A binder for this site on the plasmid stabilization protein from Micrococcales has to cover a mostly helical surface where greasy side chains lie among charged ones. Burying the former without stranding the latter is the chemical problem. Every structure and outcome here was computed, and none rests on a binding measurement.

Target sequence: MTARRVVSTRRADEDIVRALEGYLEAEAREAASDLIQALQDARDLLSMHPSLGSARHAAETGILELRSLALRRFPFILFYTDDADAVRIHRVLHSSRDLPAELTGD

Starting nanobody: EVQLVESGGGQVETGGSLRLSCQASGSISSIAAMAWFRQRPGKEREFVATIRLYDGRTTYGSSVKGRFTISRDNAKSTVYLQMNSLKPEDTAVYYCYAFKSFLLSWGQGTQVTVSS

In silico complex, binder last:
């Protein structure tokens, strides 16, 4: 098997940092460590299985090839594309948000 | 990849102060944030403080807020943790962490021991 390189955009990195800050502010300090592990596991999964995520958001957003993967045990969704050079994570969003609005650059 | 080197740990009496340093090297461009975690004896690793590198916003755990200050020196690629009013409960191995993509990096840790 050939693992794919997995990268993230600046916007996705900011999403992750905001999520971790939220757990720290809520005094869920151990949950923050678990979130980091869950993100690592998701990276490893997408590296080996880039087609695993759902394509259900592509039509609503107009973003061709958009896929999503729900994070295990956390209410976050990774939005990514399987690009020629890498699997690229564009956003990491809380599942309760208005996802079409968030994905189109709001 | 990013390499992180912590320093500044040691032994100090209750009420004392220490300053930890974490120097980042390697592929350090575009690090979104750096953070301090700690692992107290017999406990899981816990988040202590974080700083966003592009705008400097800081966030602290409640047990250290008002006593610890995280800061940065971008020219030296270094993040600091100023620890004041130290308590025996602050005894732990302190780890630096960098948030850069899914290239998640830990430092080796530095021991802080606060005696009664």
């Amino acid at each position: 098997m050939t693992a794919r390189r997995v990268v993230s955009t600046r916007r996705a990195d900011e999403d992750i940092v905001r999520a971790l800050e939220g757990y720290l502010e809520a005094e869920a300090r151990e949950a923050a460590s678990d979130l980091i592990q869950a993100l690592q596991d998701a990276r490893d999964l997408l590296s080996m299985h880039p087609s695993l995520g759902s394509a259900r958001h592509a039509a609503e957003t107009g973003i061709l090839e958009l896929r999503s993967l729900a994070l295990r045990r956390f209410p976050f969704i990774l939005f990514y594309t399987d690009d020629a050079d890498a699997v690229r994570i564009h956003r990491v969003l809380h599942s309760s948000r208005d996802l079409p609005a968030e994905l189109t650059g709001d | 990849e990013v390499q992180l080197v912590e320093s500044g740990g040691g032994q100090v009496e209750t009420g004392g102060s220490l300053r930890l340093s974490c120097q980042a090297s390697g592929s350090i461009s575009s690090i979104a944030a750096m953070a301090w975690f700690r692992q107290r004896p017999g406990k899981e690793r816990e988040f202590v403080a974080t700083i966003r590198l592009y705008d400097g916003r800081t966030t602290y755990g409640s047990s250290v807020k008002g006593r610890f200050t995280i800061s940065r020196d971008n020219a030296k690629s270094t993040v600091y943790l100023q620890m004041n009013s130290l308590k025996p409960e602050d005894t732990a191995v302190y780890y630096c962490y960098a948030f850069k993509s899914f290239l998640l990096s830990w430092g080796q840790g530095t021991q802080v021991t606060v005696s009664s």

Numbering is sequential along each chain, with no antibody scheme applied. Residues belong to the binder unless marked as the target's. At the start, CDR3 reached the target's strands and neighboring helices, CDR2 faced target E21 and E25, and framework F37 and F47 lay against the helices. Each variant was compared with the working design, the best one up to that point.

Y54V+S101Y+F102L+L103A left the prediction essentially unchanged. In CDR3, L102 still touched target I16, L39 and R43 but gave up the phenylalanine's contacts with S8, L78 and I89. Y101 added packing against target V7 and S8, while V54 in CDR2 let go of target E14. Gains and losses may have offset each other.

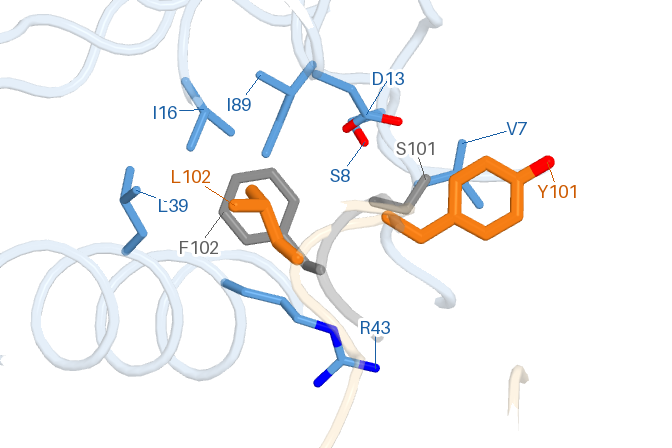
F102L and S101Y near target V7, S8, I16 and L39, with old side chains gray, new ones orange and target residues blue. Dashes in these pictures mark polar contacts in a single prediction; the text goes by what most predictions agree on, which may be fewer bonds.

S101Y alone had a negative predicted effect. The tyrosine kept the backbone hydrogen bond to target D13, added one to S8 and packed against V7 and S8. Far away, framework S62 lost its hydrogen bond to target E27. The local contacts did not explain the setback.

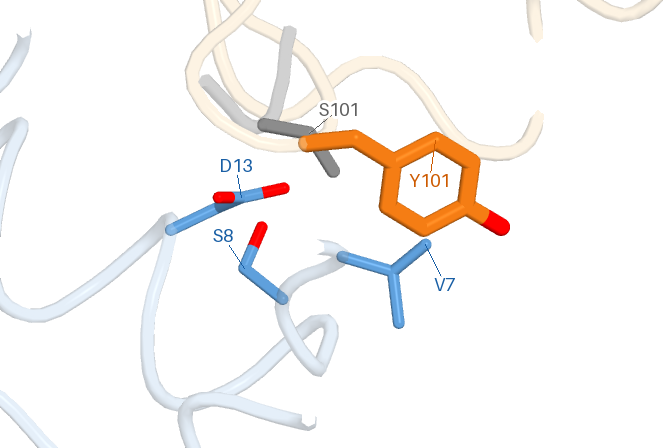
S101Y beside target V7, S8 and D13.

F99W, in CDR3, was expected to hurt. The phenylalanine had rested on target V17 and L20, whereas the tryptophan lay on L20 and I36. The larger ring may have fitted poorly between the helices.

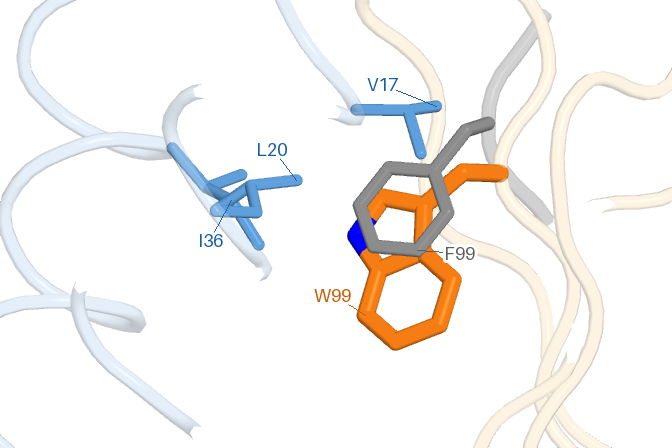
F99W with target V17, L20 and I36.

For I31F+Y54S+S101N+L103Q the predicted effect was positive, and this became the working design. N101 kept the backbone bond to target D13, packed against V7 and hydrogen-bonded to the backbone of S8, as suits an amide beside a strand. F31 in CDR1 gained a backbone bond to target R10, and F102 extended onto target V6 and V7. S54 left target E14, and Q103 had no steady partner. No single mutation could be credited.

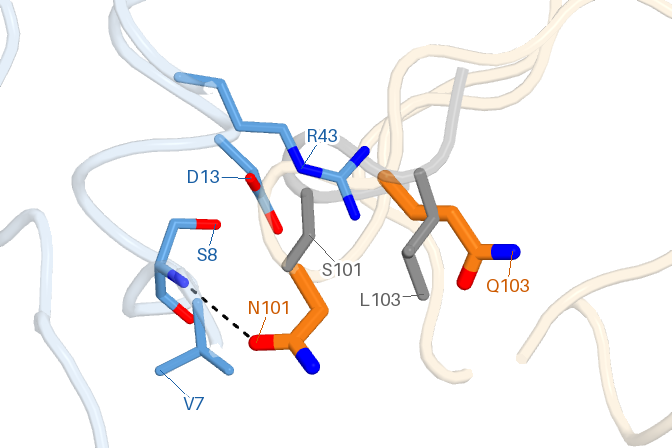
S101N and L103Q near target V7, S8, D13 and R43.

A32R+T50P+S54V+L104T made no appreciable predicted difference. R32 in CDR1 formed a salt bridge with target D13 but also approached the like-charged R10, which may have cancelled the benefit. P50 picked up target L24, while T104 retained target Q40 and lost the leucine's contact with L39.

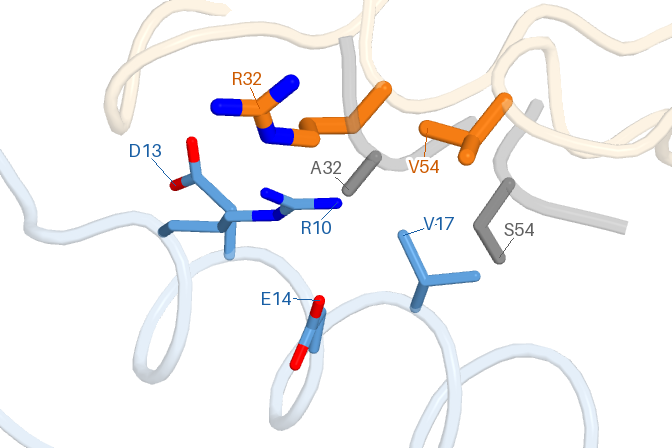
A32R and S54V with target R10, D13, E14 and V17.

L104F was expected to help and was carried forward. This CDR3 position still packed against target L39 and Q40, although its backbone bond to Q40 disappeared. Next door, Q103 gained hydrogen bonds to target R43 and the V6 backbone. The broader ring plausibly seated the loop better against the helix.

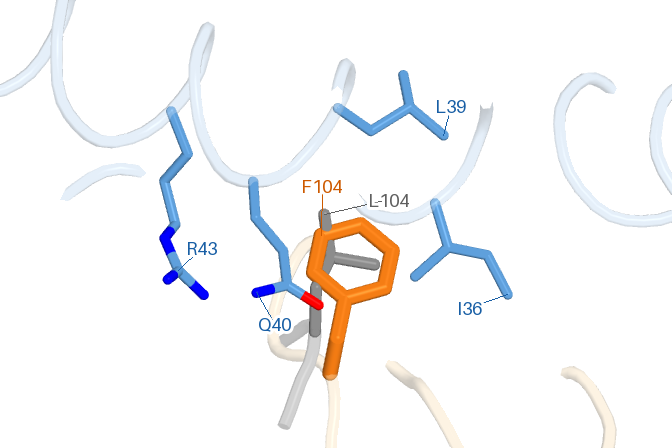
L104F beside target I36, L39, Q40 and R43.

L53I was predicted to be neutral. Neither isomer at this CDR2 position made lasting contact with the target, and the mutation was not kept.

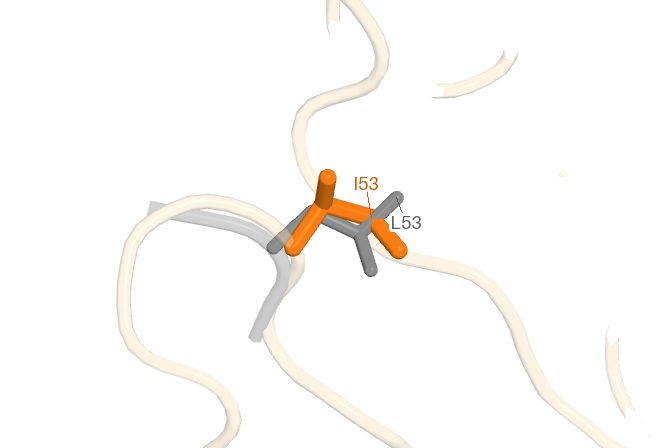
L53I, with no target residue close enough to draw.

The predicted effect of A32P+A33Y+F102I+F104L was strongly negative. I102 lost target V6, V7, I16 and L78, and L104 moved from target L39 and Q40 to I36. In CDR1, P32 stayed on target D13 and Y33 packed against V17 and L20. Removing both CDR3 rings was a plausible cause, but leucine at 102 had been tolerated in another combination, and the CDR1 mutations could have contributed.

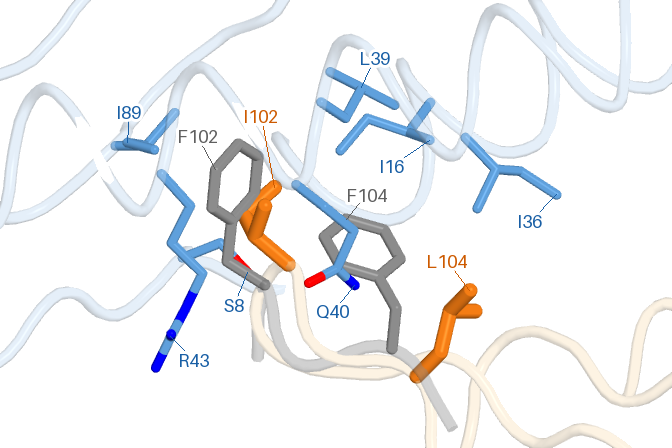
F102I and F104L among target I16, I36, L39, Q40 and I89.

With L53I+G56S+F99L+Q103I, the prediction held level. The two CDR2 positions stayed clear of the target. L99 kept only target I16 of the ring's partners D13, I16 and V17, and I103 gave up the glutamine's hydrogen bonds. New backbone bonds from F102 to target D13 and R43 may have compensated.

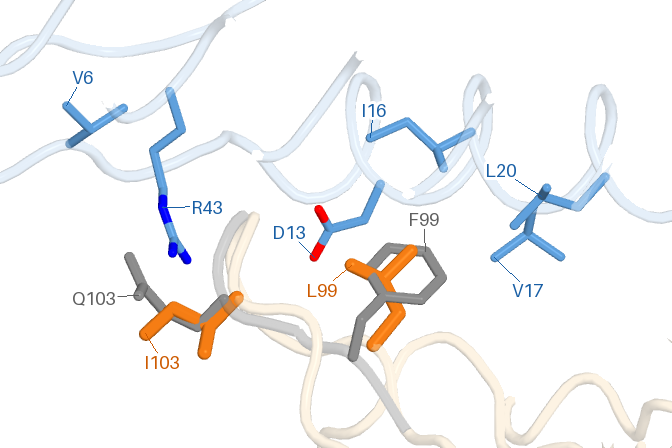
F99L and Q103I near target V6, D13, I16 and R43.

R52G was expected to hurt. The CDR2 arginine had packed against target V17 and formed a salt bridge with E21, despite lying close to target R18. Glycine did neither. R57 paired with target E21 and D55 with target R18, apparently without making up the loss.

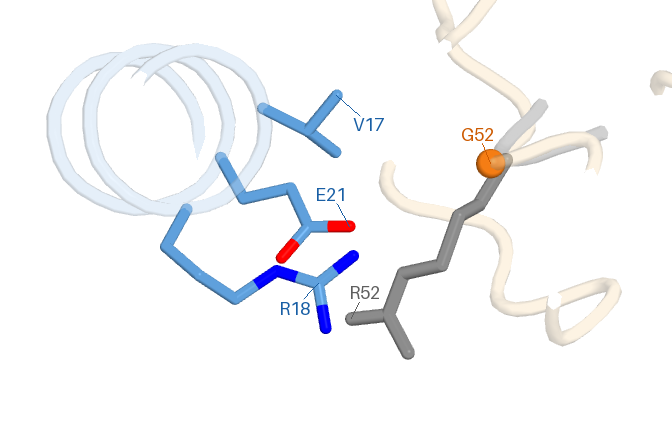
R52G facing target V17, R18 and E21.

R52L had a large negative predicted effect. Leucine preserved the packing on target V17 but could not pair with E21, which R57 again took up. The binder shifted, and F37 lost target S33 and I36. Together, the two variants suggested that this position needed its charge, and that hydrophobic contact was no substitute.

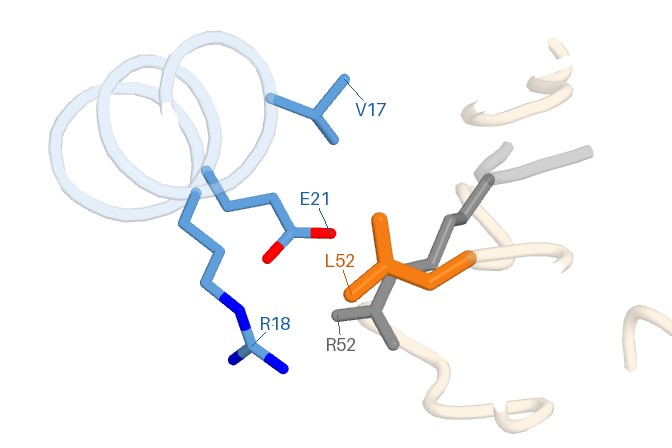
R52L facing target V17, R18 and E21.

G56S+F99L+K100R+Q103V neither helped nor hurt in the prediction. L99 touched target D13 and I16, R100 only grazed D13 as the lysine had, and V103 lost the bonds to target V6 and R43. For a second time, a design did without both the ring at 99 and the amide at 103.

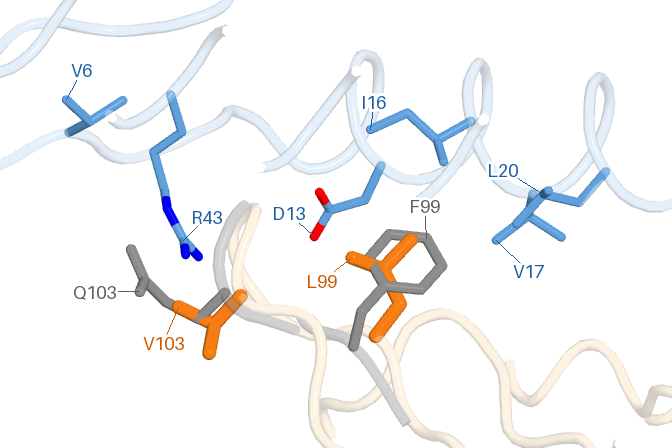
F99L and Q103V with target V6, D13, I16 and R43.

No clear predicted change followed T59R. The CDR2 arginine traded the threonine's packing on target L24 for contact with E21 and a salt bridge to E25. R57 already paired with that glutamate, so a second positive charge may have had little to add.

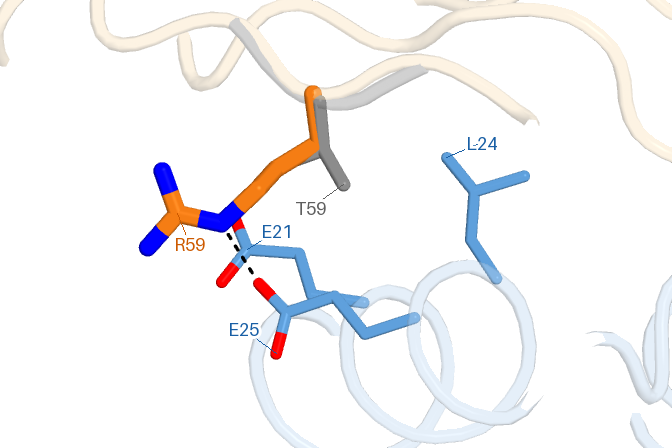
T59R beside target E21, L24 and E25.

A32K+S54D+T59Y+N101S also came out about even in the prediction. K32 and R52 formed salt bridges with target E14, but D54 placed a negative charge near it. Y59 exchanged target L24 and E25 for E21. S101 kept the hydrogen bonds to target S8 and D13, suggesting that either small polar residue could serve there.

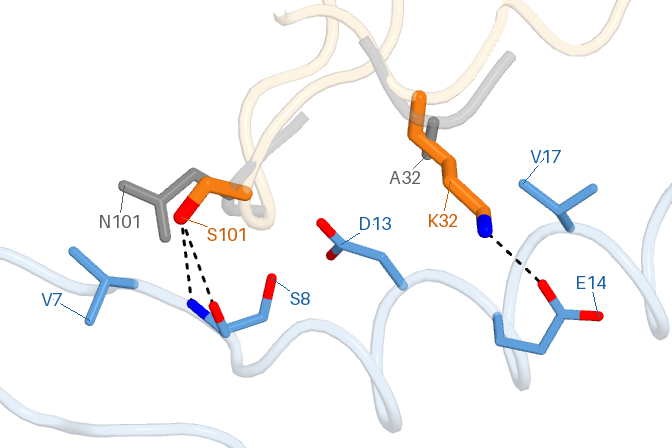
N101S and A32K near target S8, D13, E14 and V17.

For Y97Q, the predicted effect was negative. The CDR3 tyrosine had packed against target I36, whereas glutamine found no stable contact, and F37 lost target S33 and I36 as well. The two rings probably covered this hydrophobic part of the helix together.

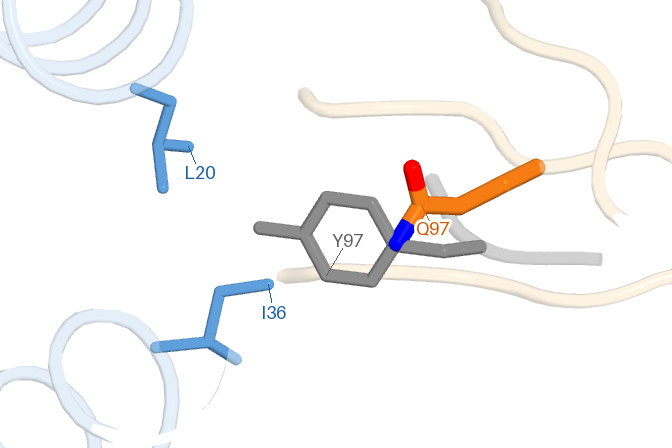
Y97Q with target L20 and I36.

S54D on its own was predicted to change little. The serine had no steady partner, and the aspartate came near target E14 without an evident penalty, perhaps because water screened the charges.

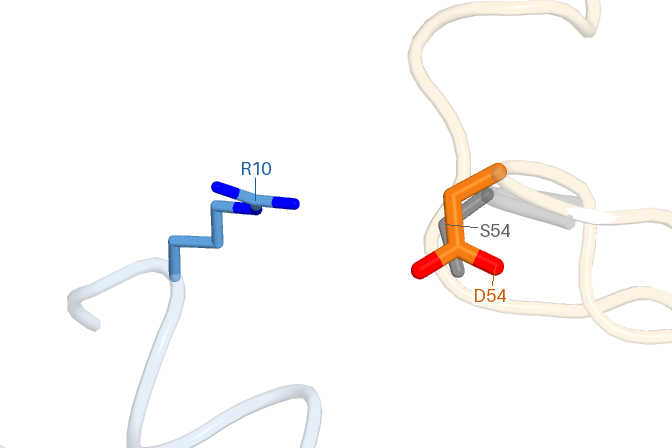
S54D near target R10.

F99Q was expected to help and became the working design. The glutamine kept the packing on target I16, released V17 and hydrogen-bonded to the D13 backbone. Meanwhile, Y97 gained target L20 and F104 gained target I16. Leucine had allowed similar neighboring contacts in combinations that brought no gain, so the amide's hydrogen bond may have made the difference.

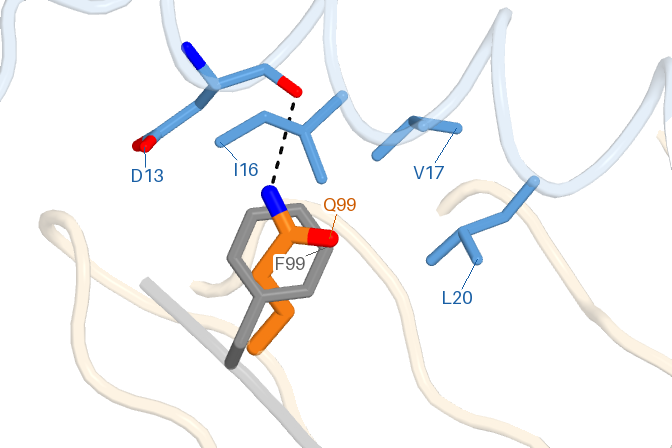
F99Q among target D13, I16, V17 and L20.

R52K+R57K+T59W+Y97W had a negative predicted effect. Although the lysines preserved the charge, the salt bridges to target E21 and E25 both vanished. W59 hydrogen-bonded to target E21, W97 kept target L20 and I36, and N101 lost its backbone bond to target D13. Arginine's reach and broad charged group may have mattered, though these mutations were not separated.

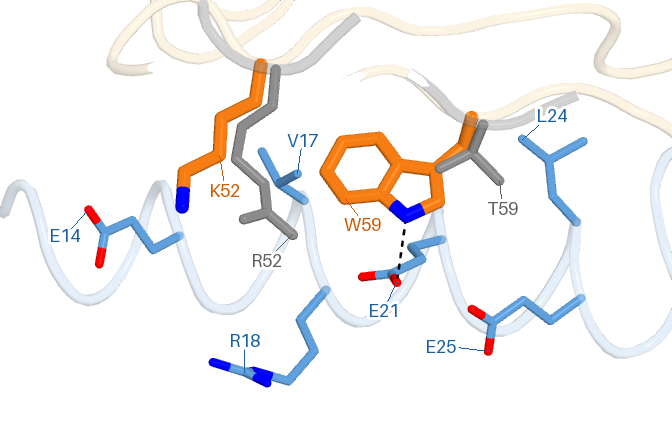
T59W and R52K near target E14, V17, E21 and E25.

The best design overall carried I31F+Y54S+F99Q+S101N+L103Q+L104F. It was predicted to be far better than the start, with a confidently modelled interface.

Final nanobody: EVQLVESGGGQVETGGSLRLSCQASGSISSFAAMAWFRQRPGKEREFVATIRLSDGRTTYGSSVKGRFTISRDNAKSTVYLQMNSLKPEDTAVYYCYAQKNFQFSWGQGTQVTVSS

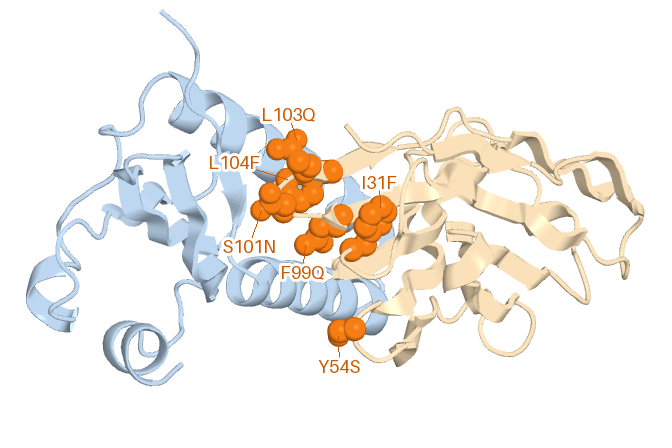
The whole final complex, with the target pale blue, the binder pale orange and the side chains that differ from the start as orange spheres.

The predictions favored aromatic cover for the target's hydrophobic patches: Y97 on target L20 and I36, F104 on target I16, I36, L39 and Q40, and framework F37 and F47 along the helices. F102 reached widely among target V6, I16, L39, L78 and I89, although its contribution was never isolated. Near the target backbone at D13 and S8, they favored hydrogen-bonding side chains, with glutamine at 99 and asparagine or serine at 101. Across from target E21 and E25, they favored keeping arginine at 52 and probably at 57.

Positions 53, 54, 56 and 103 appeared tolerant, and extra salt bridges from 32 or 59 brought no predicted gain. The changes to avoid were an uncharged residue at 52, loss of the ring at 97, tryptophan at 99, tyrosine at 101 on its own and, less certainly, removing the rings at 102 and 104 together.